The target is a carrier domain-containing protein from Acidithiobacillus ferrivorans.

Target sequence: MSIPEDLRTTVLTSVANFLGGNPAAIKPESNLEEDLQLDSTDIVDIFVDLEKKLKISLTGVKFADLKTVNGLIEAVAARMPELLA

Starting binder sequence: SPPPLTPQEQAILRKIAAFVEANGPENAVIPIDDWIVLEFLPDGRVRLRRGDEVVEVTQHELMRMYKAHKARRRASRHHRERRQ

Here is the predicted structure of the unmutated complex.
Amino acid sequence: MSIPEDLRTTVLTSVANFLGGNPAAIKPESNLEEDLQLDSTDIVDIFVDLEKKLKISLTGVKFADLKTVNGLIEAVAARMPELLA
Amino acid sequence: SPPPLTPQEQAILRKIAAFVEANGPENAVIPIDDWIVLEFLPDGRVRLRRGDEVVEVTQHELMRMYKAHKARRRASRHHRERRQ
Repeated sequence: MSIPEDLRTTVLTSVANFLGGNPAAIKPESNLEEDLQLDSTDIVDIFVDLEKKLKISLTGVKFADLKTVNGLIEAVAARMPELLA
Repeated sequence: SPPPLTPQEQAILRKIAAFVEANGPENAVIPIDDWIVLEFLPDGRVRLRRGDEVVEVTQHELMRMYKAHKARRRASRHHRERRQ
């Protein structure tokens, strides 16, 4: 099952807005901490934004699963009810 | 007394609590400066640890610390990105 492009765009935009940059410049393989300098407090902020925009709950996501931008996208996708049907 | 927490601030606090619960206090690494968030107490206070030191703060105090931490991190990113 592939992840919808609009979902990927939403996640990338949230990360880019937090960084003050362009979503198109963020690579899916970018390491959240090492490449983008995001710590867990930054991830909390991004999660609050995404929960609001997507009307989902990200409760239970583990930080160990969130090494890269792709990891973040997959964690969000796993919580989208229509993708998991 | 401090002003009430905004809906956004409440959402941040709920998310921090959820991350700590999901990962356990030993594995939940939500560092706010040198402090690690251990748990939210039933009376609304928050337990923090730094090495062997454990303190309990109000949610207003935690949010102030959180915002200060984020402001310092933002300034540090700005200095590094300024140019190479």

All structures described here, and all verdicts on whether a mutation strengthens, weakens or maintains binding, come from computation rather than measurement.

The first candidate carries A18→G in the binder's first helix, where alanine only grazes target T59. It is inferior by the score, and the starting design remains the current lead. Glycine lightly touches target T59 and G60, while binder K15 loses contact with target V48. Glycine's flexibility may destabilize the helix.

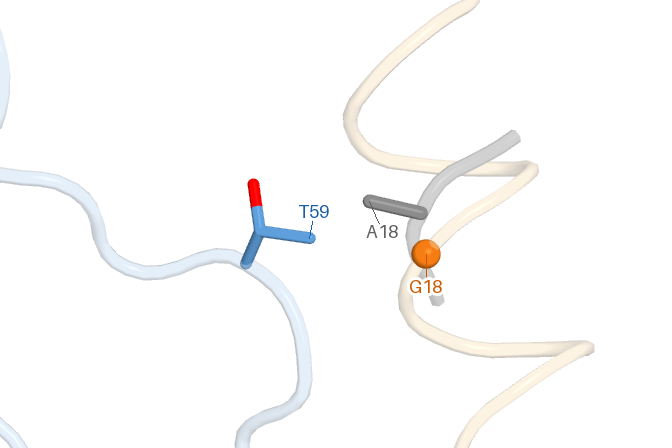
A18→G beside target T59, with the old side chain in gray, the new one in orange and target residues in blue. In every panel, a dashed line is a polar contact in that particular model; the text counts only contacts that most of the models share.

I30→Y replaces an isoleucine in the binder's first strand that packs against target F63. Predicted binding is greatly reduced, and the mutation is dropped. Tyrosine lies against target T41 and V44 instead, suggesting that its large, polar-tipped ring cannot fit where isoleucine sits.

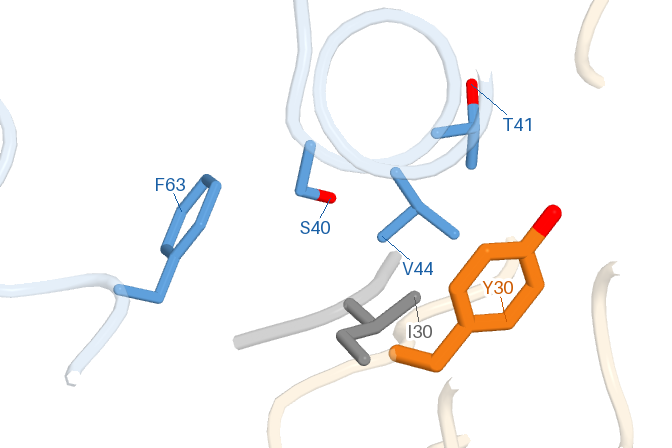
I30→Y with target S40, T41, V44 and F63.

K15→M alters a first-helix lysine that lies across target V44, F47 and V48 and forms a salt bridge with target E51. This candidate is superior by the score and becomes the current lead. Methionine packs against all of these residues without the salt bridge, and binder F19 and N23 gain packing with target I43 and F63, respectively. An uncharged, flexible chain probably suits this largely hydrophobic patch better than lysine does.

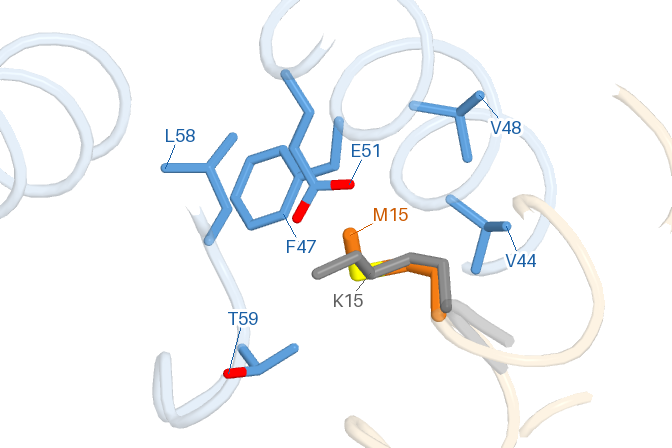
K15→M with target V44, F47, V48, E51, L58 and T59.

V29→L falls in a binder loop, where valine hydrogen-bonds to target S40 through the backbone. Predicted binding is essentially unchanged, and valine stays. Leucine keeps the bond, as expected for an interaction that does not use this side chain.

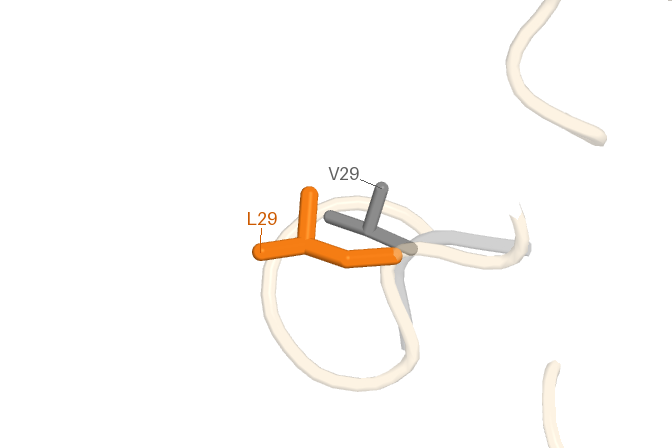
V29→L, with no target residue near enough to be drawn.

K70→E reverses a charge in the binder's second helix, where lysine packs against and hydrogen-bonds to target T41 and forms salt bridges with target D42 and D45. The mutation is predicted to be harmless but is not adopted. Glutamate retains the T41 contacts and hydrogen-bonds to the backbone of target D42, yet sits near the like charges of target D39, D42 and D45. The contacts do not readily explain why this is tolerated.

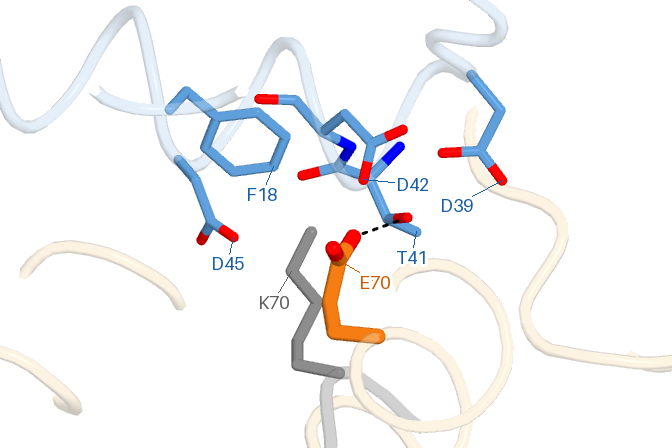
K70→E with target F18, D39, T41, D42 and D45.

In the binder's first helix, I16→E changes a residue resting on target V44. It is computed to be unfavorable and is discarded. Glutamate still reaches V44, but binder M15 loses target V48, and binder F19 and I30 lose target F63. A charge at this hydrophobic contact probably disturbs the surrounding packing.

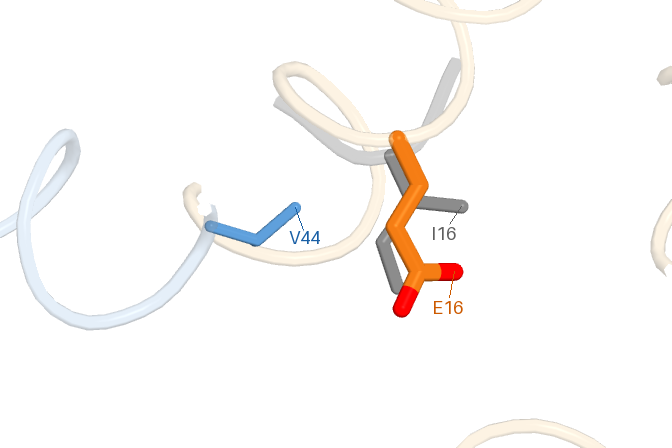
I16→E beside target V44.

A22→L enlarges a first-helix residue that packs against target G60. Predicted binding stays about the same, so the current lead stands. Leucine additionally touches target K62, and binder M15 reaches target T59, while binder I30 leaves target F63. The extra bulk appears to redistribute contacts without a net benefit.

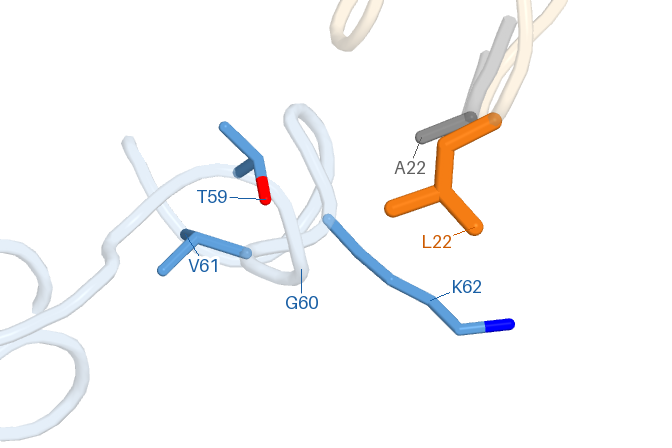
A22→L with target T59, G60, V61 and K62.

R77→Q removes a second-helix arginine that forms a salt bridge with target D42. The candidate is comparable to the current lead by the score and is set aside. Glutamine makes no lasting contact with the target, which suggests that this salt bridge contributes little.

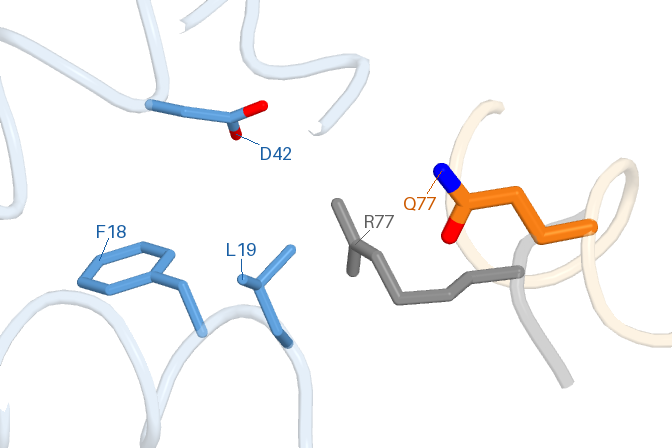
R77→Q with target F18, L19 and D42.

A28→I lies in a binder loop, where alanine just brushes target F63. The mutation is computed to be neutral and is not kept. Isoleucine packs against F63 while binder I30 ceases to, so one hydrophobic contact may simply substitute for another.

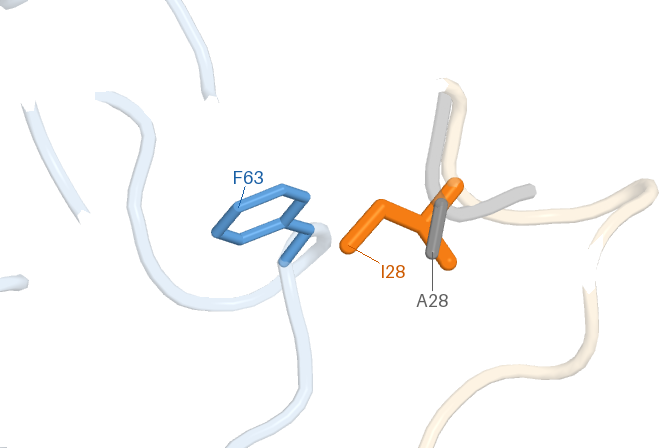
A28→I beside target F63.

R73→Y replaces a second-helix arginine that hydrogen-bonds to the backbone of target Q37, packs against target D39 and forms salt bridges with target D39 and D42. Predicted binding is reduced, and arginine is retained. Tyrosine preserves the hydrogen bond and the packing, but not the salt bridges. Its rigid, bulky ring may be poorly accommodated against this acidic surface, although the contacts do not establish the cause.

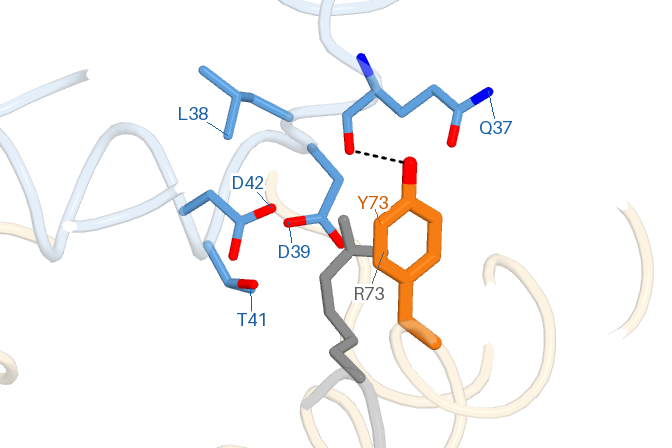
R73→Y with target Q37, L38, D39, T41 and D42.

P31→Q changes a proline in the binder's first strand that has only glancing contact with target S40 and T41. The mutation is predicted to be helpful and joins K15→M in the current lead. Glutamine forms a backbone hydrogen bond with target S40, while binder V29 gives up its own. Binder F19 gains packing with target V61 and L66, and binder Y66 with target V44. Unlike proline, glutamine has a backbone NH and a less constrained main chain, which may let the binder settle more closely.

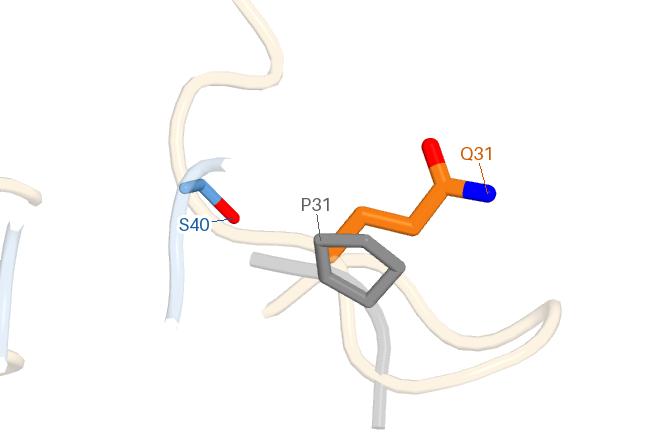
P31→Q beside target S40.

M15→E puts an acid in place of the binder methionine that covers target V44, F47, V48 and E51. The candidate is inferior by the score, so methionine stays. Glutamate keeps V44 and F47 but loses V48 and lies near the like charge of E51; binder F19 and N23 also lose their contacts with target V61. Charge repulsion and poorer hydrophobic coverage are the likely causes.

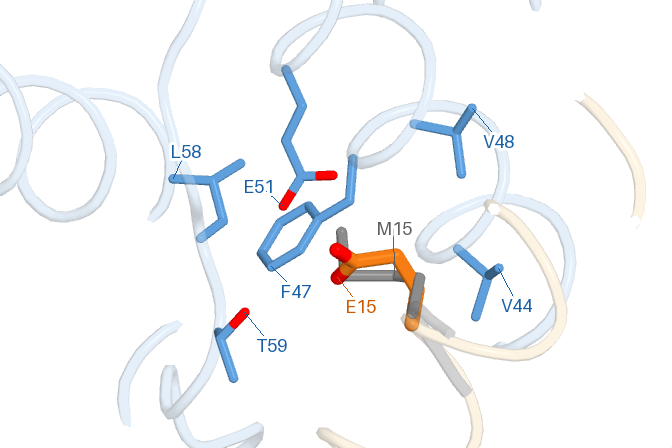
M15→E with target V44, F47, V48, E51, L58 and T59.

A22→L is next tested in the binder containing Q31, where alanine packs against target G60 and makes a backbone hydrogen bond with target K62. Here the mutation is predicted to be harmful, and it is rejected. Leucine touches target G60, V61 and K62, but the hydrogen bond disappears, as does the one from binder N23 to the backbone of target V61. Bulk that was tolerated earlier may now hold the helix away from this target loop.

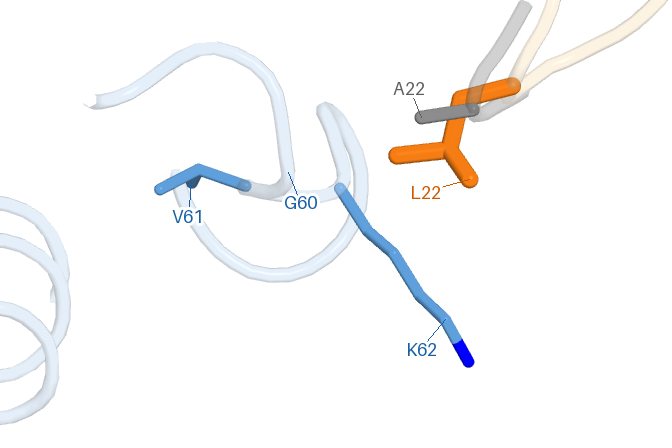
A22→L in the Q31 binder, with target G60, V61 and K62.

H78→F affects a loop residue just beyond the binder's second helix that has no stable contact with the target. Predicted binding is unchanged, and histidine remains. Phenylalanine also finds no partner, which probably accounts for the result.

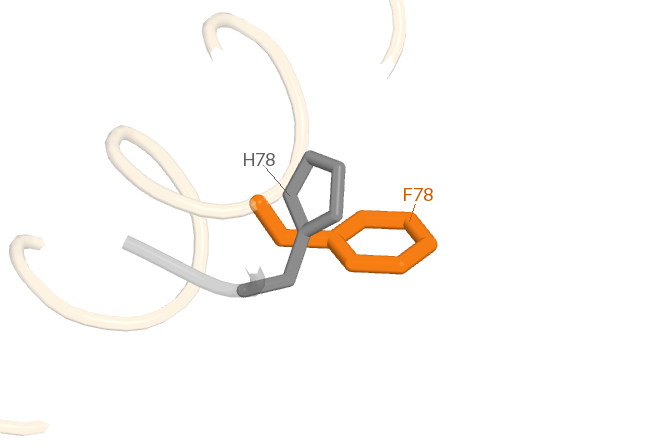
H78→F, with no target residue within drawing range.

S76→A removes a hydroxyl from a second-helix residue that does not engage the target. The candidate is roughly level with the current lead by the score and is not pursued. Alanine makes no steady contact either, and any gain in helix stability is apparently too small to matter.

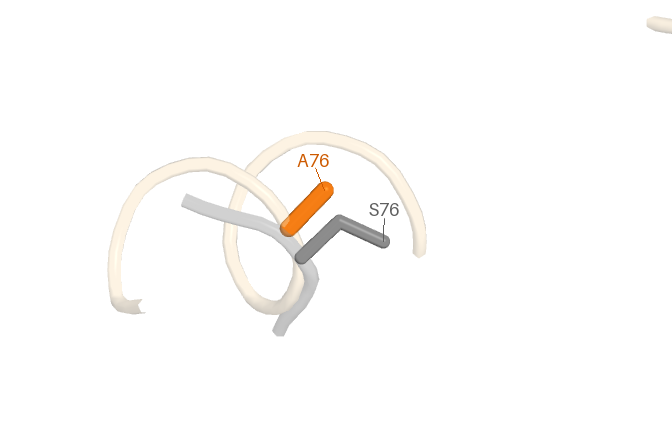
S76→A, with no target residue close enough to show.

Q59→K adds a positive charge to the binder's second helix, at a position lacking persistent target contacts. It is computed to be neutral, and glutamine is kept. Lysine forms no lasting interaction, so it is presumably too far from the target's acidic residues to help.

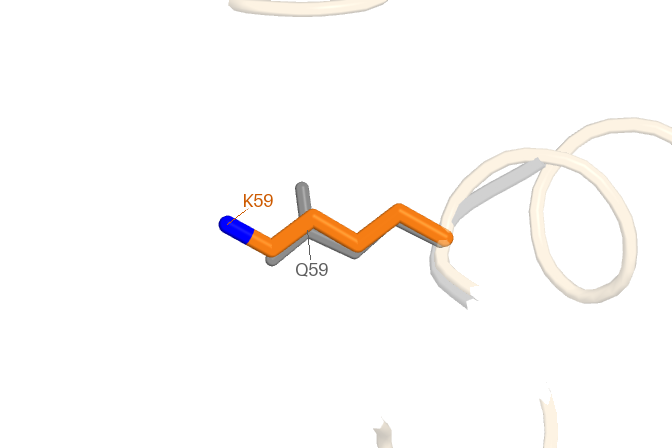
Q59→K, with no nearby target residue to display.

R73→L replaces the binder arginine that hydrogen-bonds to the backbone of target Q37, rests on target D39 and pairs with the charges of target D39 and D42. Predicted binding is about the same, and the current lead is retained. Leucine only skims target D39, T41 and D42, while binder R77 picks up a hydrogen bond to the Q37 backbone. The salt bridges thus seem dispensable, and tyrosine's penalty more likely reflects its shape than the missing charge.

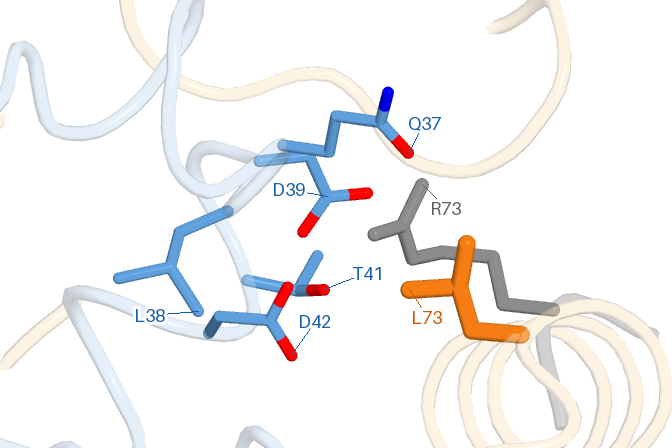
R73→L with target Q37, L38, D39, T41 and D42.

I16→T puts a smaller, polar residue where the binder's isoleucine packs against target V44. The mutation is predicted to be harmless, though it is not carried forward. Threonine makes only faint contact with V44. Close packing here therefore seems optional, which points to charge as the difficulty with glutamate.

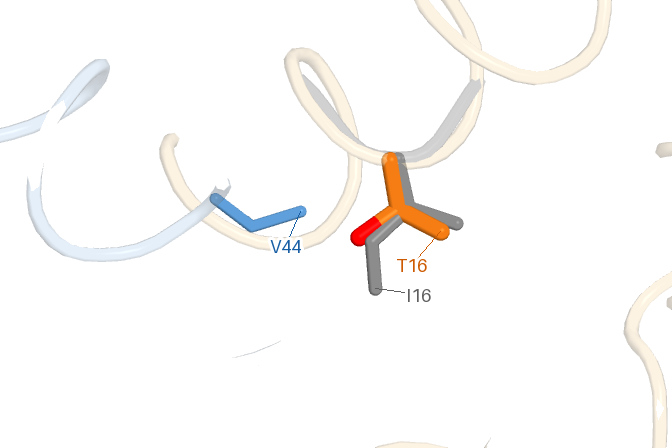
I16→T beside target V44.

R80→Y changes an arginine in the binder's C-terminal loop that lightly touches target Q37. Predicted binding is essentially unaltered, and arginine stays. Tyrosine has no steady target contact, consistent with this position lying at the fringe of the interface.

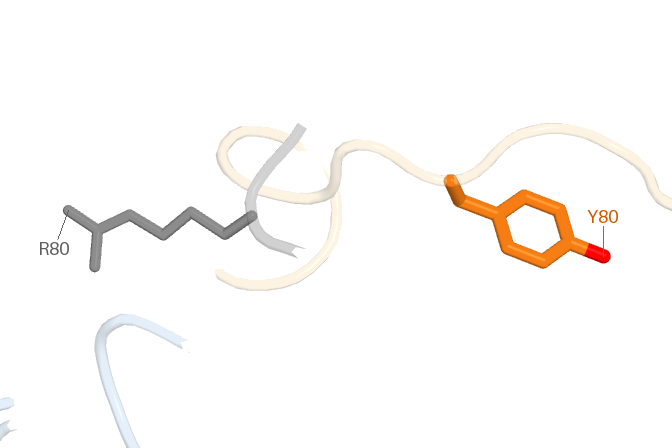
R80→Y, with the old binder superposed on the new pose and no target residue near enough to be drawn.

The best design overall carries K15→M and P31→Q. It is far superior to the starting design by the score, and its interface is predicted with confidence.

Final binder sequence: SPPPLTPQEQAILRMIAAFVEANGPENAVIQIDDWIVLEFLPDGRVRLRRGDEVVEVTQHELMRMYKAHKARRRASRHHRERRQ

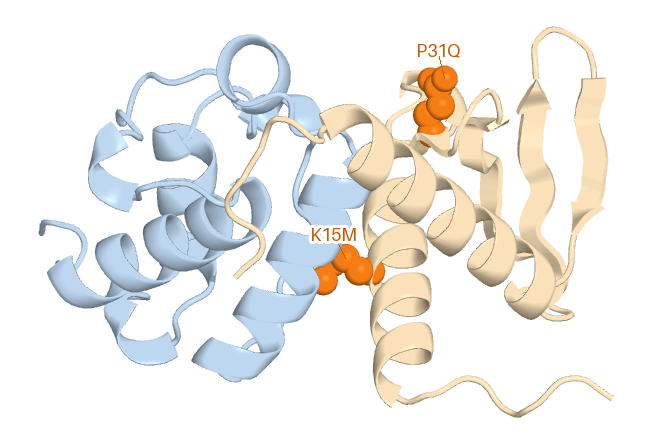
The final complex, with the target in pale blue, the binder in pale orange and the side chains that differ from the start as orange spheres.

The predictions favor a binder that covers the target's hydrophobic patch around V44, F47, V48 and F63. At binder position 15, methionine is preferred to lysine, and glutamate is unfavorable beside target E51. Binder F19, which was never varied, spans target V44, F47, V61, F63 and L66. Position 16 accepts isoleucine or threonine but disfavors glutamate. Alanine is preferred to glycine at position 18, and a small residue is the safer choice at position 22, where it and binder N23 form backbone contacts with target V61 to F63. In the binder's strand, the predictions favor isoleucine strongly over tyrosine at position 30, and glutamine over proline at position 31, where the backbone bonds to target S40.

Binder Y66, H69, K70, R73 and R77 face the polar surface around target D39, T41, D42 and D45. Y66 and H69 are untested, and the salt bridges from positions 70, 73 and 77 can each be given up singly with little predicted cost, although tyrosine at 73 is best avoided. The mutations tried away from the interface offer no predicted gain. Overall, the models reward uncharged packing on the hydrophobic patch and a close backbone fit more than charge pairing.